User: What surface of the target, an RNA polymerase sigma subunit from Prevotellaceae, does this 66-residue minibinder cover?

Target: MDKLSRQLSNYLRLISQSRLLFSESDKANIDILLTMLGEIDKDIIASFYGILDYRHMPLSALADKYHVTTTVIQNIIHKDLHKLSITPEWQMLYERLSPMVKKRLINDET

Starting binder: SSEEEEAEAERLEREMKAIGDPEADYTMGIFERLLNADISPEQRRVVLAFMRVRLAFLRRLQAAAQ

Predicted structure:
């Protein structure tokens, strides 16, 4: 997965892990950003990360839900993250993040 | 105000449609659907902010292609 996709993935993980640190505005930003993917892709991303009130679902559960392999689900997630990571919408959101949050997105190797 | 936001949304929709880029058409459709849905004031502000930055991006691409 490329660097820009990883930065977005790290942000989504941070939202999942630190729910009390993110405002309703932060959640609305990500909610609308994921809506740009379309309904099915949004469900996959939001479920995989367990964000926006979606119940966390591992790759195996998502594969079962959509009748595909876990490799297919993983490829969809990587494609979606890349697609969003290069949008002007994500670029605007990223630029408005605090320096501390930006540093965590770059240095986090998860 | 709500009136100012609605007027801006209508202007942004017209300007994005005028560009005629297939990617702009797809994204515009999503934004139009959201603006017509029962979304929160916060979500509406986000949609408008996204429309502004997307339009600016599309204009830069259009200018670079000339």
């Amino acid at each position: 997965m490329d660097k820009l996709s990883r930065q977005l993935s790290n942000y989504l993980r941070l939202i999942s892990q630190s729910r009390l640190l993110f405002s309703e505005s932060d959640k609305a930003n990500i909610d609308i950003l994921l809506t740009m993917l379309g309904e099915i892709d949004k469900d996959i991303i939001a479920s995989f990360y367990g964000i926006l009130d979606y119940r966390h679902m591992p790759l195996s559960a998502l594969a079962d839900k959509y009748h595909v392999t876990t490799t297919v689900i993983q490829n969809i997630i990587h494609k979606d993250l890349h697609k969003l990571s290069i949008t002007p919408e994500w670029q605007m959101l990223y630029e408005r993040l605090s320096p501390m949050v930006k540093k965590r997105l770059i240095n986090d190797e998860t | 105000s709500s009136e100012e936001e609605e007027a801006e949304a209508e202007r942004l929709e017209r300007e994005m449609k005028a560009i005629g880029d297939p990617e702009a058409d797809y994204t515009m459709g999503i934004f139009e659907r959201l603006l017509n849905a029962d979304i929160s004031p916060e979500q509406r502000r986000v949609v408008l902010a996204f429309m502004r930055v997307r339009l600016a991006f599309l204009r830069r691409l259009q200018a670079a292609a000339q």

Advisor: Its second and third helices cover a mostly helical patch. The target's I32, L33, M36, P88, M92 and L93 offer nonpolar surface, alongside polar S25, N29 and T35 and acidic D31 and E89. None of these binders has been made or assayed, so every structure and binding effect is a prediction.

User: What happens with binder changes L34->A + V46->I + F50->V?

Advisor: L34 touches target I32 and T35, V46 meets target A28, N29 and I32, and F50 lies among target I32, L33, M36, E89, M92 and L93. Predicted affinity decreases sharply, and no reliable pose emerges. Shrinking two hydrophobic side chains probably removes too much packing.

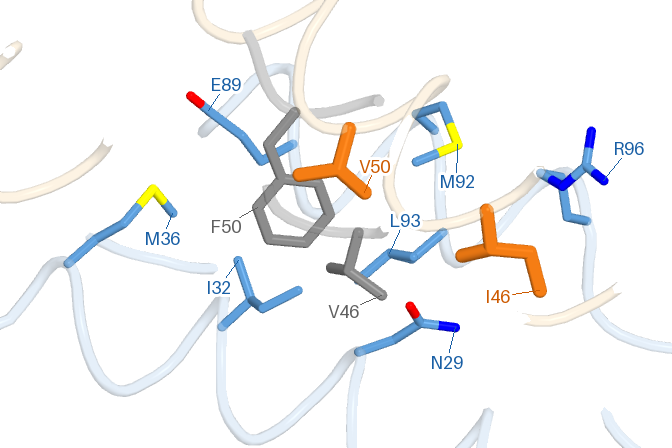
F50->V and V46->I near target I32, M36 and M92, with old side chains gray, new ones orange and target residues blue. Dashes in these pictures mark polar contacts in a single prediction; the description keeps to bonds found in a majority of the models.

User: How about Q43->M + F57->G?

Advisor: Q43 hydrogen-bonds to target D31 and touches I32, while F57 rests on target P88. The variant is predicted to bind much worse. Methionine keeps only the I32 contact, and glycine loses P88 and may loosen the helix.

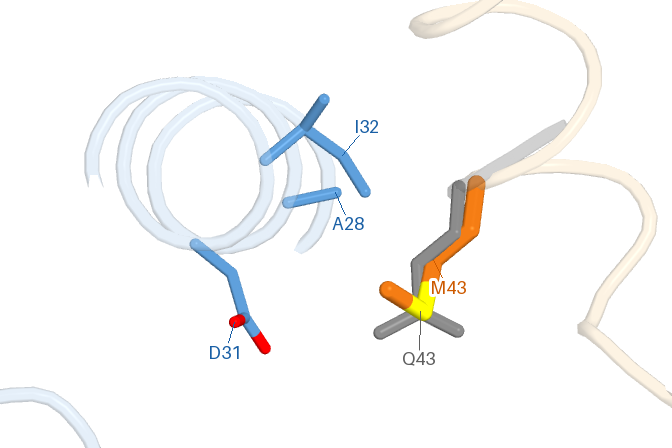
Q43->M beside target A28, D31 and I32.

User: And T27->R + L34->I?

Advisor: T27 grazes target E89, and L34 sits against target I32 and T35. Predicted affinity increases, making this the working design. I34 keeps only T35 and R27 has no stable partner, so the contacts don't explain the gain.

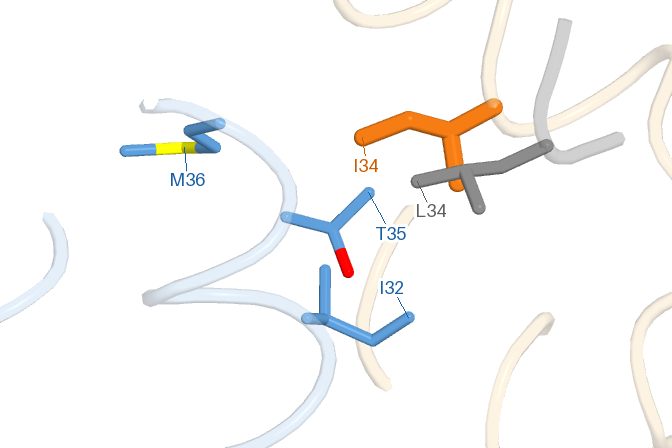
L34->I beside target I32, T35 and M36.

User: What does I30->V + F50->A + R54->E do to the working design?

Advisor: I30 touches target M36, F50 fills the nonpolar center, and R54 contacts target P88 and forms a salt bridge with E89. The combination is computed to be highly unfavorable. The binder shifts, putting V30 on target V72, A50 on I40, and E54 near D41 while paired with K83. Losing the ring and reversing the charge probably undermine the original placement.

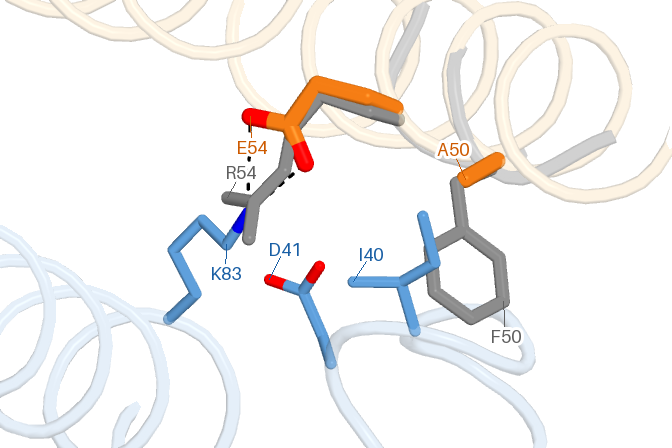
F50->A and R54->E near target I40, D41 and K83, with the old binder laid onto the new pose.

User: What about E42->Y + R54->L?

Advisor: E42 hydrogen-bonds to target S25, and R54 pairs with target E89. Predicted affinity falls steeply. Y42 still touches S25, without the bond, and L54 only brushes P88 and E89. Binder R27 takes up a salt bridge with E89, apparently without making up the loss.

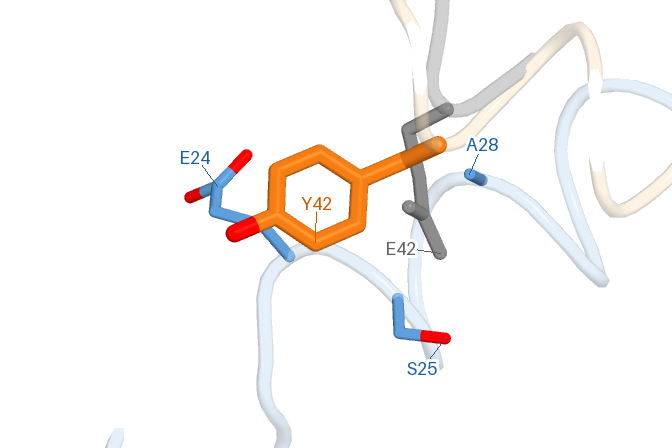
E42->Y beside target E24, S25 and A28.

User: How does Q43->V + V46->L + F57->L fare?

Advisor: The originals contact target D31 and I32, the A28/N29/I32 patch, and P88, respectively. This variant is predicted to bind far worse and has no dependable pose. Valine cannot supply glutamine's hydrogen bond, one possible cause.

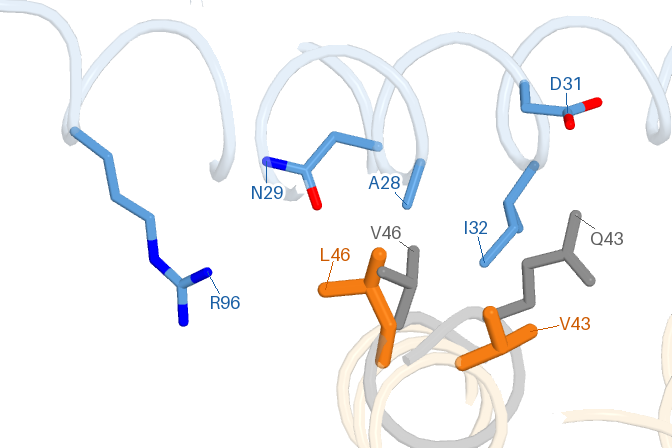
V46->L and Q43->V near target A28, N29, D31 and I32.

User: And V46->L + E42->S?

Advisor: V46 nestles against target A28, N29 and I32, next to E42's bond with target S25. Predicted affinity decreases greatly. S42 loses contact, L46 loses A28, and binder Q43 no longer bonds to target D31. Leucine's extra length may disturb a close fit.

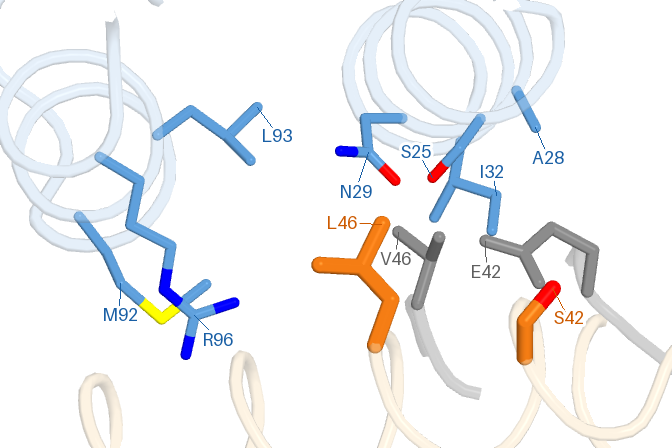
V46->L and E42->S near target S25, A28, N29 and I32.

User: What follows from E42->Q + R45->T?

Advisor: E42 bonds to target S25, while R45 has no regular partner. Predicted affinity is essentially unchanged, and the working design stays. Q42 lies against target S25 and A28, and T45 makes no lasting contact, suggesting that neither original charge is essential.

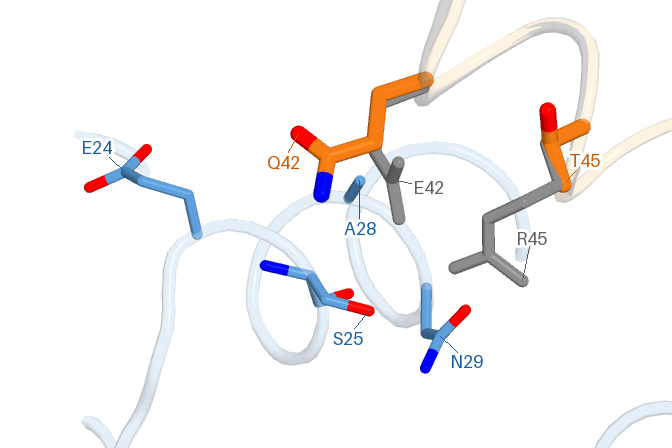
E42->Q and R45->T near target E24, S25, A28 and N29.

User: What about K17->R + F31->Y?

Advisor: K17 is off the interface, and F31 touches target M36. The pair is computed to be unfavorable. R17 stays clear, while Y31 keeps M36 and adds a hydrogen bond to target E89. These contacts leave the decline unexplained.

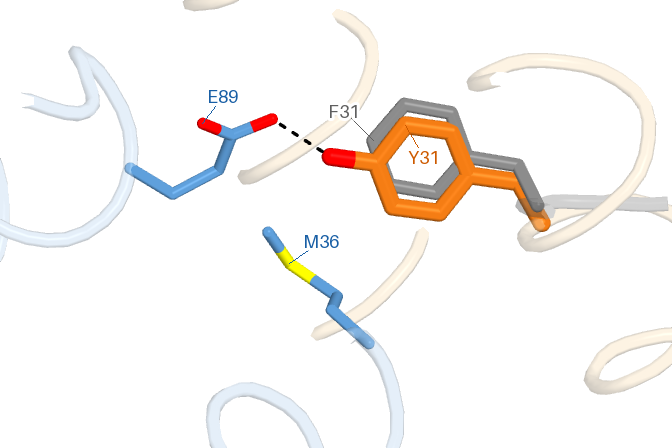
F31->Y beside target M36 and E89.

User: How does I34->F + E42->L + A49->P turn out?

Advisor: I34 touches target T35, E42 bonds to S25, and A49 skims M92. The result is predicted to bind much worse. F34 loses contact, though L42 spreads over target E24, S25 and A28, and P49 meets M92. Proline within the third helix is a plausible culprit, since it interrupts backbone hydrogen bonding.

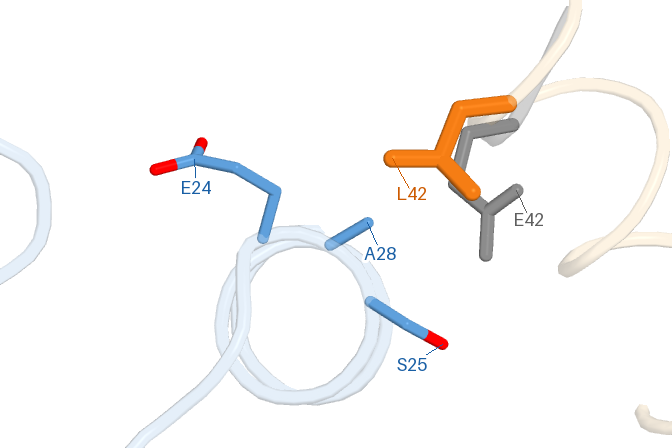
E42->L beside target E24, S25 and A28.

User: And I34->Y + Q43->E?

Advisor: I34 rests on target T35, and Q43 bonds to target D31. Predicted affinity drops heavily. Y34 touches target I32 and hydrogen-bonds to T35, but E43 merely brushes A28 and I32. Replacing a hydrogen-bond donor with a negative charge probably suits acidic D31 poorly.

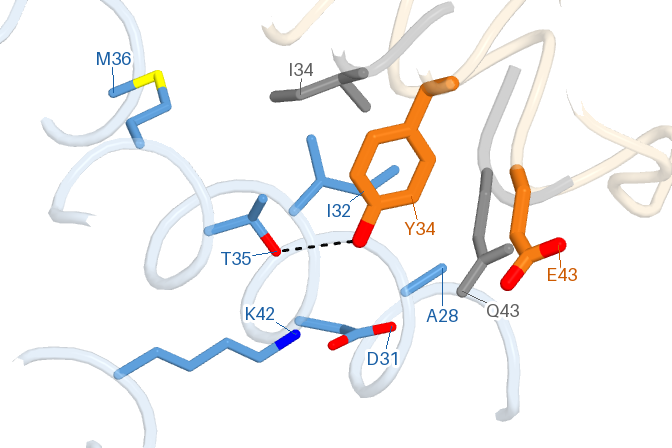
I34->Y and Q43->E near target D31, I32 and T35.

User: What about R27->M + F50->H?

Advisor: R27 has no steady partner, whereas F50 spans the target's hydrophobic center. This is computed to be very unfavorable, with no trustworthy pose. Histidine's smaller, more polar ring likely matches that surface badly.

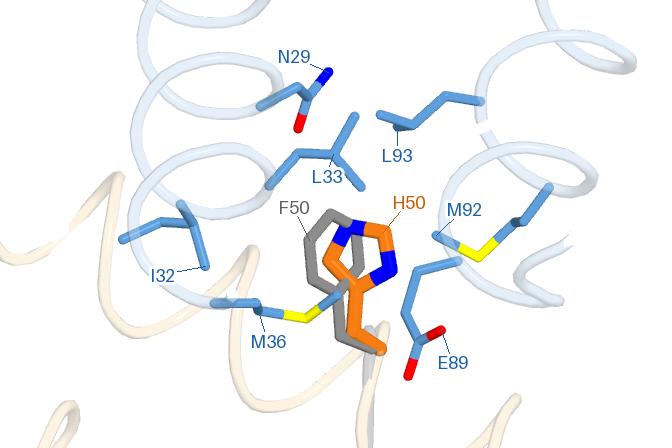
F50->H near target I32, M36 and M92, with the variant laid onto the earlier design's pose.

User: What comes of Q43->F + R45->Y + F57->L?

Advisor: Q43 contacts target D31 and I32, R45 is free, and F57 covers target P88. Predicted affinity decreases substantially. In a different pose, F43 meets target N29, I32, E89, M92 and L93, while Y45 and L57 hold nothing. The new ring may compete for F50's site.

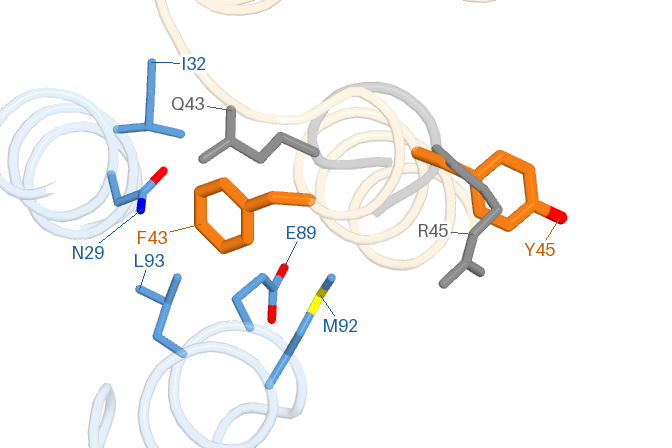
Q43->F and R45->Y near target I32, M92 and L93, with the old binder laid onto the new pose.

User: How about I34->T + E42->Q?

Advisor: I34 contacts target T35, and E42 bonds to target S25. The variant is predicted to bind worse. Q42 keeps the bond, but T34 only grazes target I32 and T35, and binder F31 leaves target M36. Since Q42 is tolerated alongside T45, the smaller, polar threonine at 34 is the likelier cause.

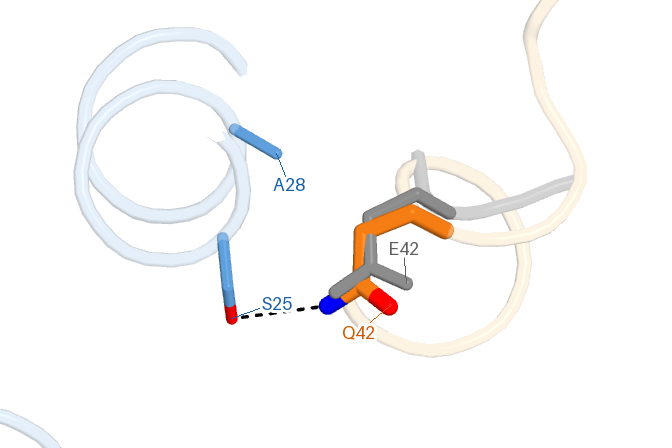
E42->Q beside target S25 and A28.

User: And R27->I + R54->Y?

Advisor: R27 lacks a stable contact, while R54 engages target P88 and E89. Predicted affinity suffers a large decrease. I27 finds no partner and Y54 scarcely reaches E89. Removing both arginines probably leaves that acid without a countercharge.

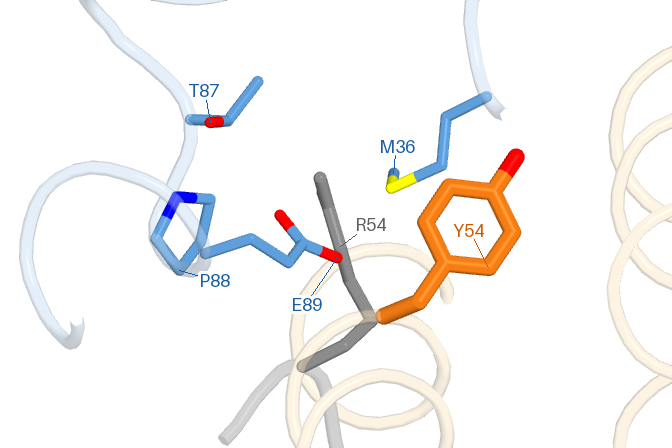
R54->Y near target T87, P88 and E89.

User: What does F50->Y + V53->A + F57->I do?

Advisor: F50 occupies the center, V53 touches target P88, E89 and M92, and F57 lies on P88. The set is computed to be strongly unfavorable. Y50 hydrogen-bonds to target N29 and keeps I32 and E89, but loses L33, M36, M92 and L93. A53 retains only M92, and I57 hardly meets P88. The polar bonds seem a poor trade for that packing.

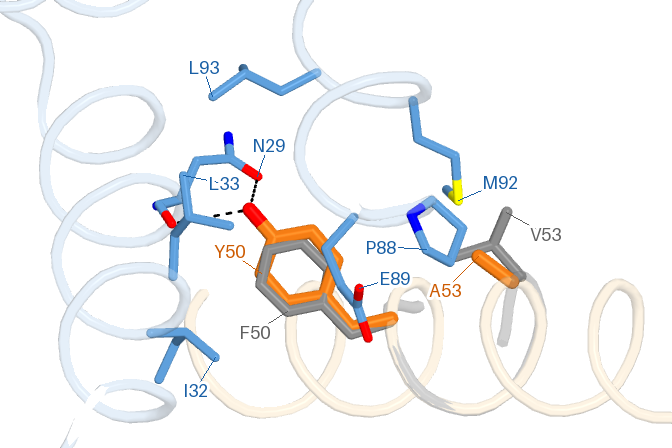
F50->Y and V53->A near target N29, I32, P88 and M92.

User: What about M28->R + E42->L + R44->L?

Advisor: M28 and R44 have no consistent target contact, and E42 bonds to target S25. This variant is predicted to bind better and becomes the working design. L42 covers target E24, S25 and A28, while R28 and L44 remain unengaged. Along the second helix, Y26 gains target M36 and I30 moves from M36 to I32 and T35, while F31 and I34 lose their contacts. Leucine may help by adding packing and removing a negative charge near E24, but it also appears in the failed proline variant, and no round isolates it.

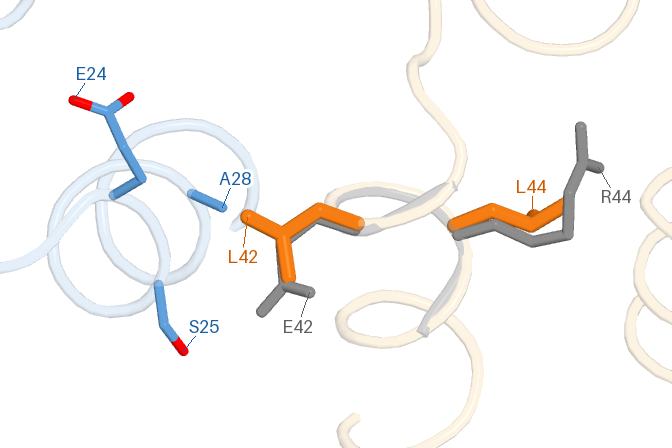
E42->L and R44->L near target E24, S25 and A28.

User: How does Q43->R + F50->Y affect that design?

Advisor: Q43 still bonds to target D31, and F50 still fills the center. Predicted affinity decreases sharply, and no pose is convincing. Arginine could in principle pair with D31, but its length, or tyrosine's hydroxyl in a nonpolar site, may spoil the fit.

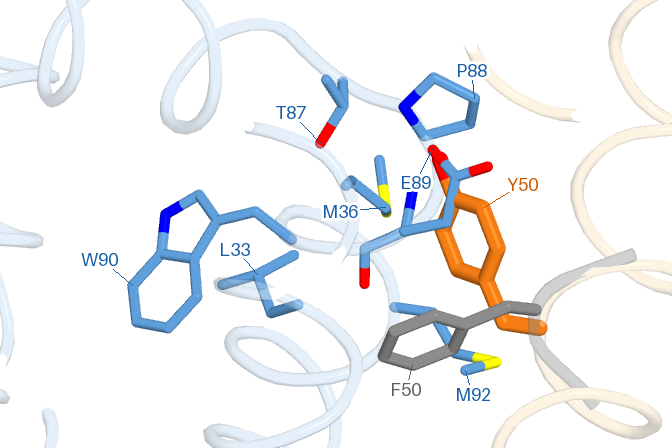
F50->Y near target L33, M36 and M92, with the variant laid onto the earlier design's pose.

User: And V53->I + R54->W + F57->T?

Advisor: All three originals touch target P88, with V53 also on E89 and M92, and R54 paired with E89. The variant is predicted to bind worse. I53 and T57 preserve their contacts, but W54 only skims P88 and E89. Binder R27 forms a salt bridge with E89 instead, perhaps compensating in part.

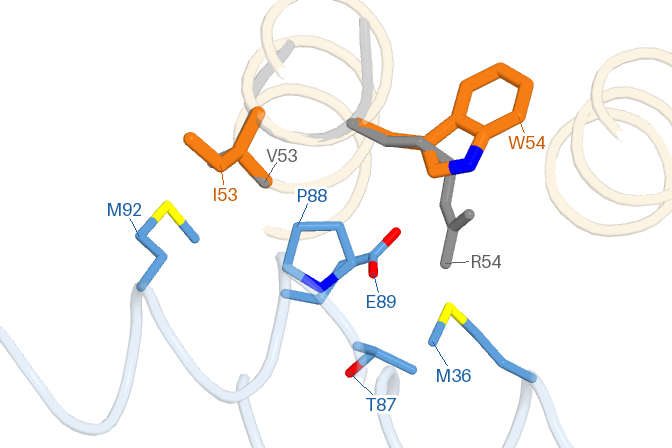
V53->I and R54->W near target P88, E89 and M92.

User: Which design is best overall, and what does this target want?

Advisor: The best carries T27->R + M28->R + L34->I + E42->L + R44->L. It has a confidently modelled interface and is predicted to bind far better than the start.

Final binder: SSEEEEAEAERLEREMKAIGDPEADYRRGIFERILNADISPLQLRVVLAFMRVRLAFLRRLQAAAQ

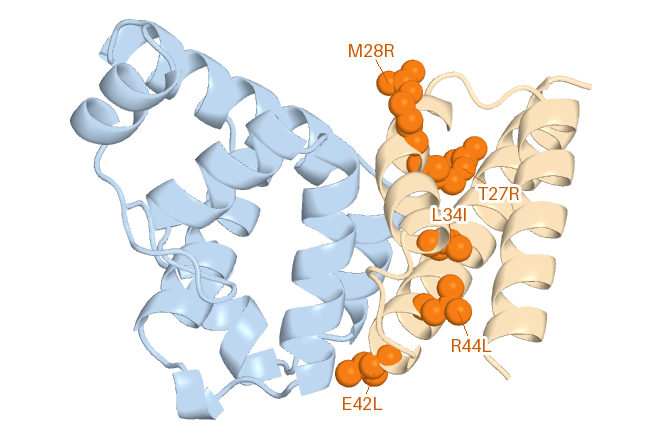
The final complex, target pale blue and binder pale orange, with side chains that differ from the start as orange spheres.

Advisor: The predictions favor keeping the third helix's core, though every round combines changes, so individual roles are inferred. Binder position 50 wants phenylalanine's nonpolar ring against target I32, L33, M36, M92 and L93. Compact valines suit 46 and 53, and F57 covers target P88. Q43 supplies a neutral hydrogen-bond donor for target D31, and R54 a positive charge for target E89.

The edges appear more adaptable. In the best design, L42 covers target E24, S25 and A28, Y26 meets M36 and T87, I30 meets I32 and T35, and R33 pairs with D31.

The predictions argue against smaller or more polar side chains at 50, replacing Q43 or R54, leucine at 46, and proline inside the third helix. New hydrogen bonds do not appear to repay lost core packing.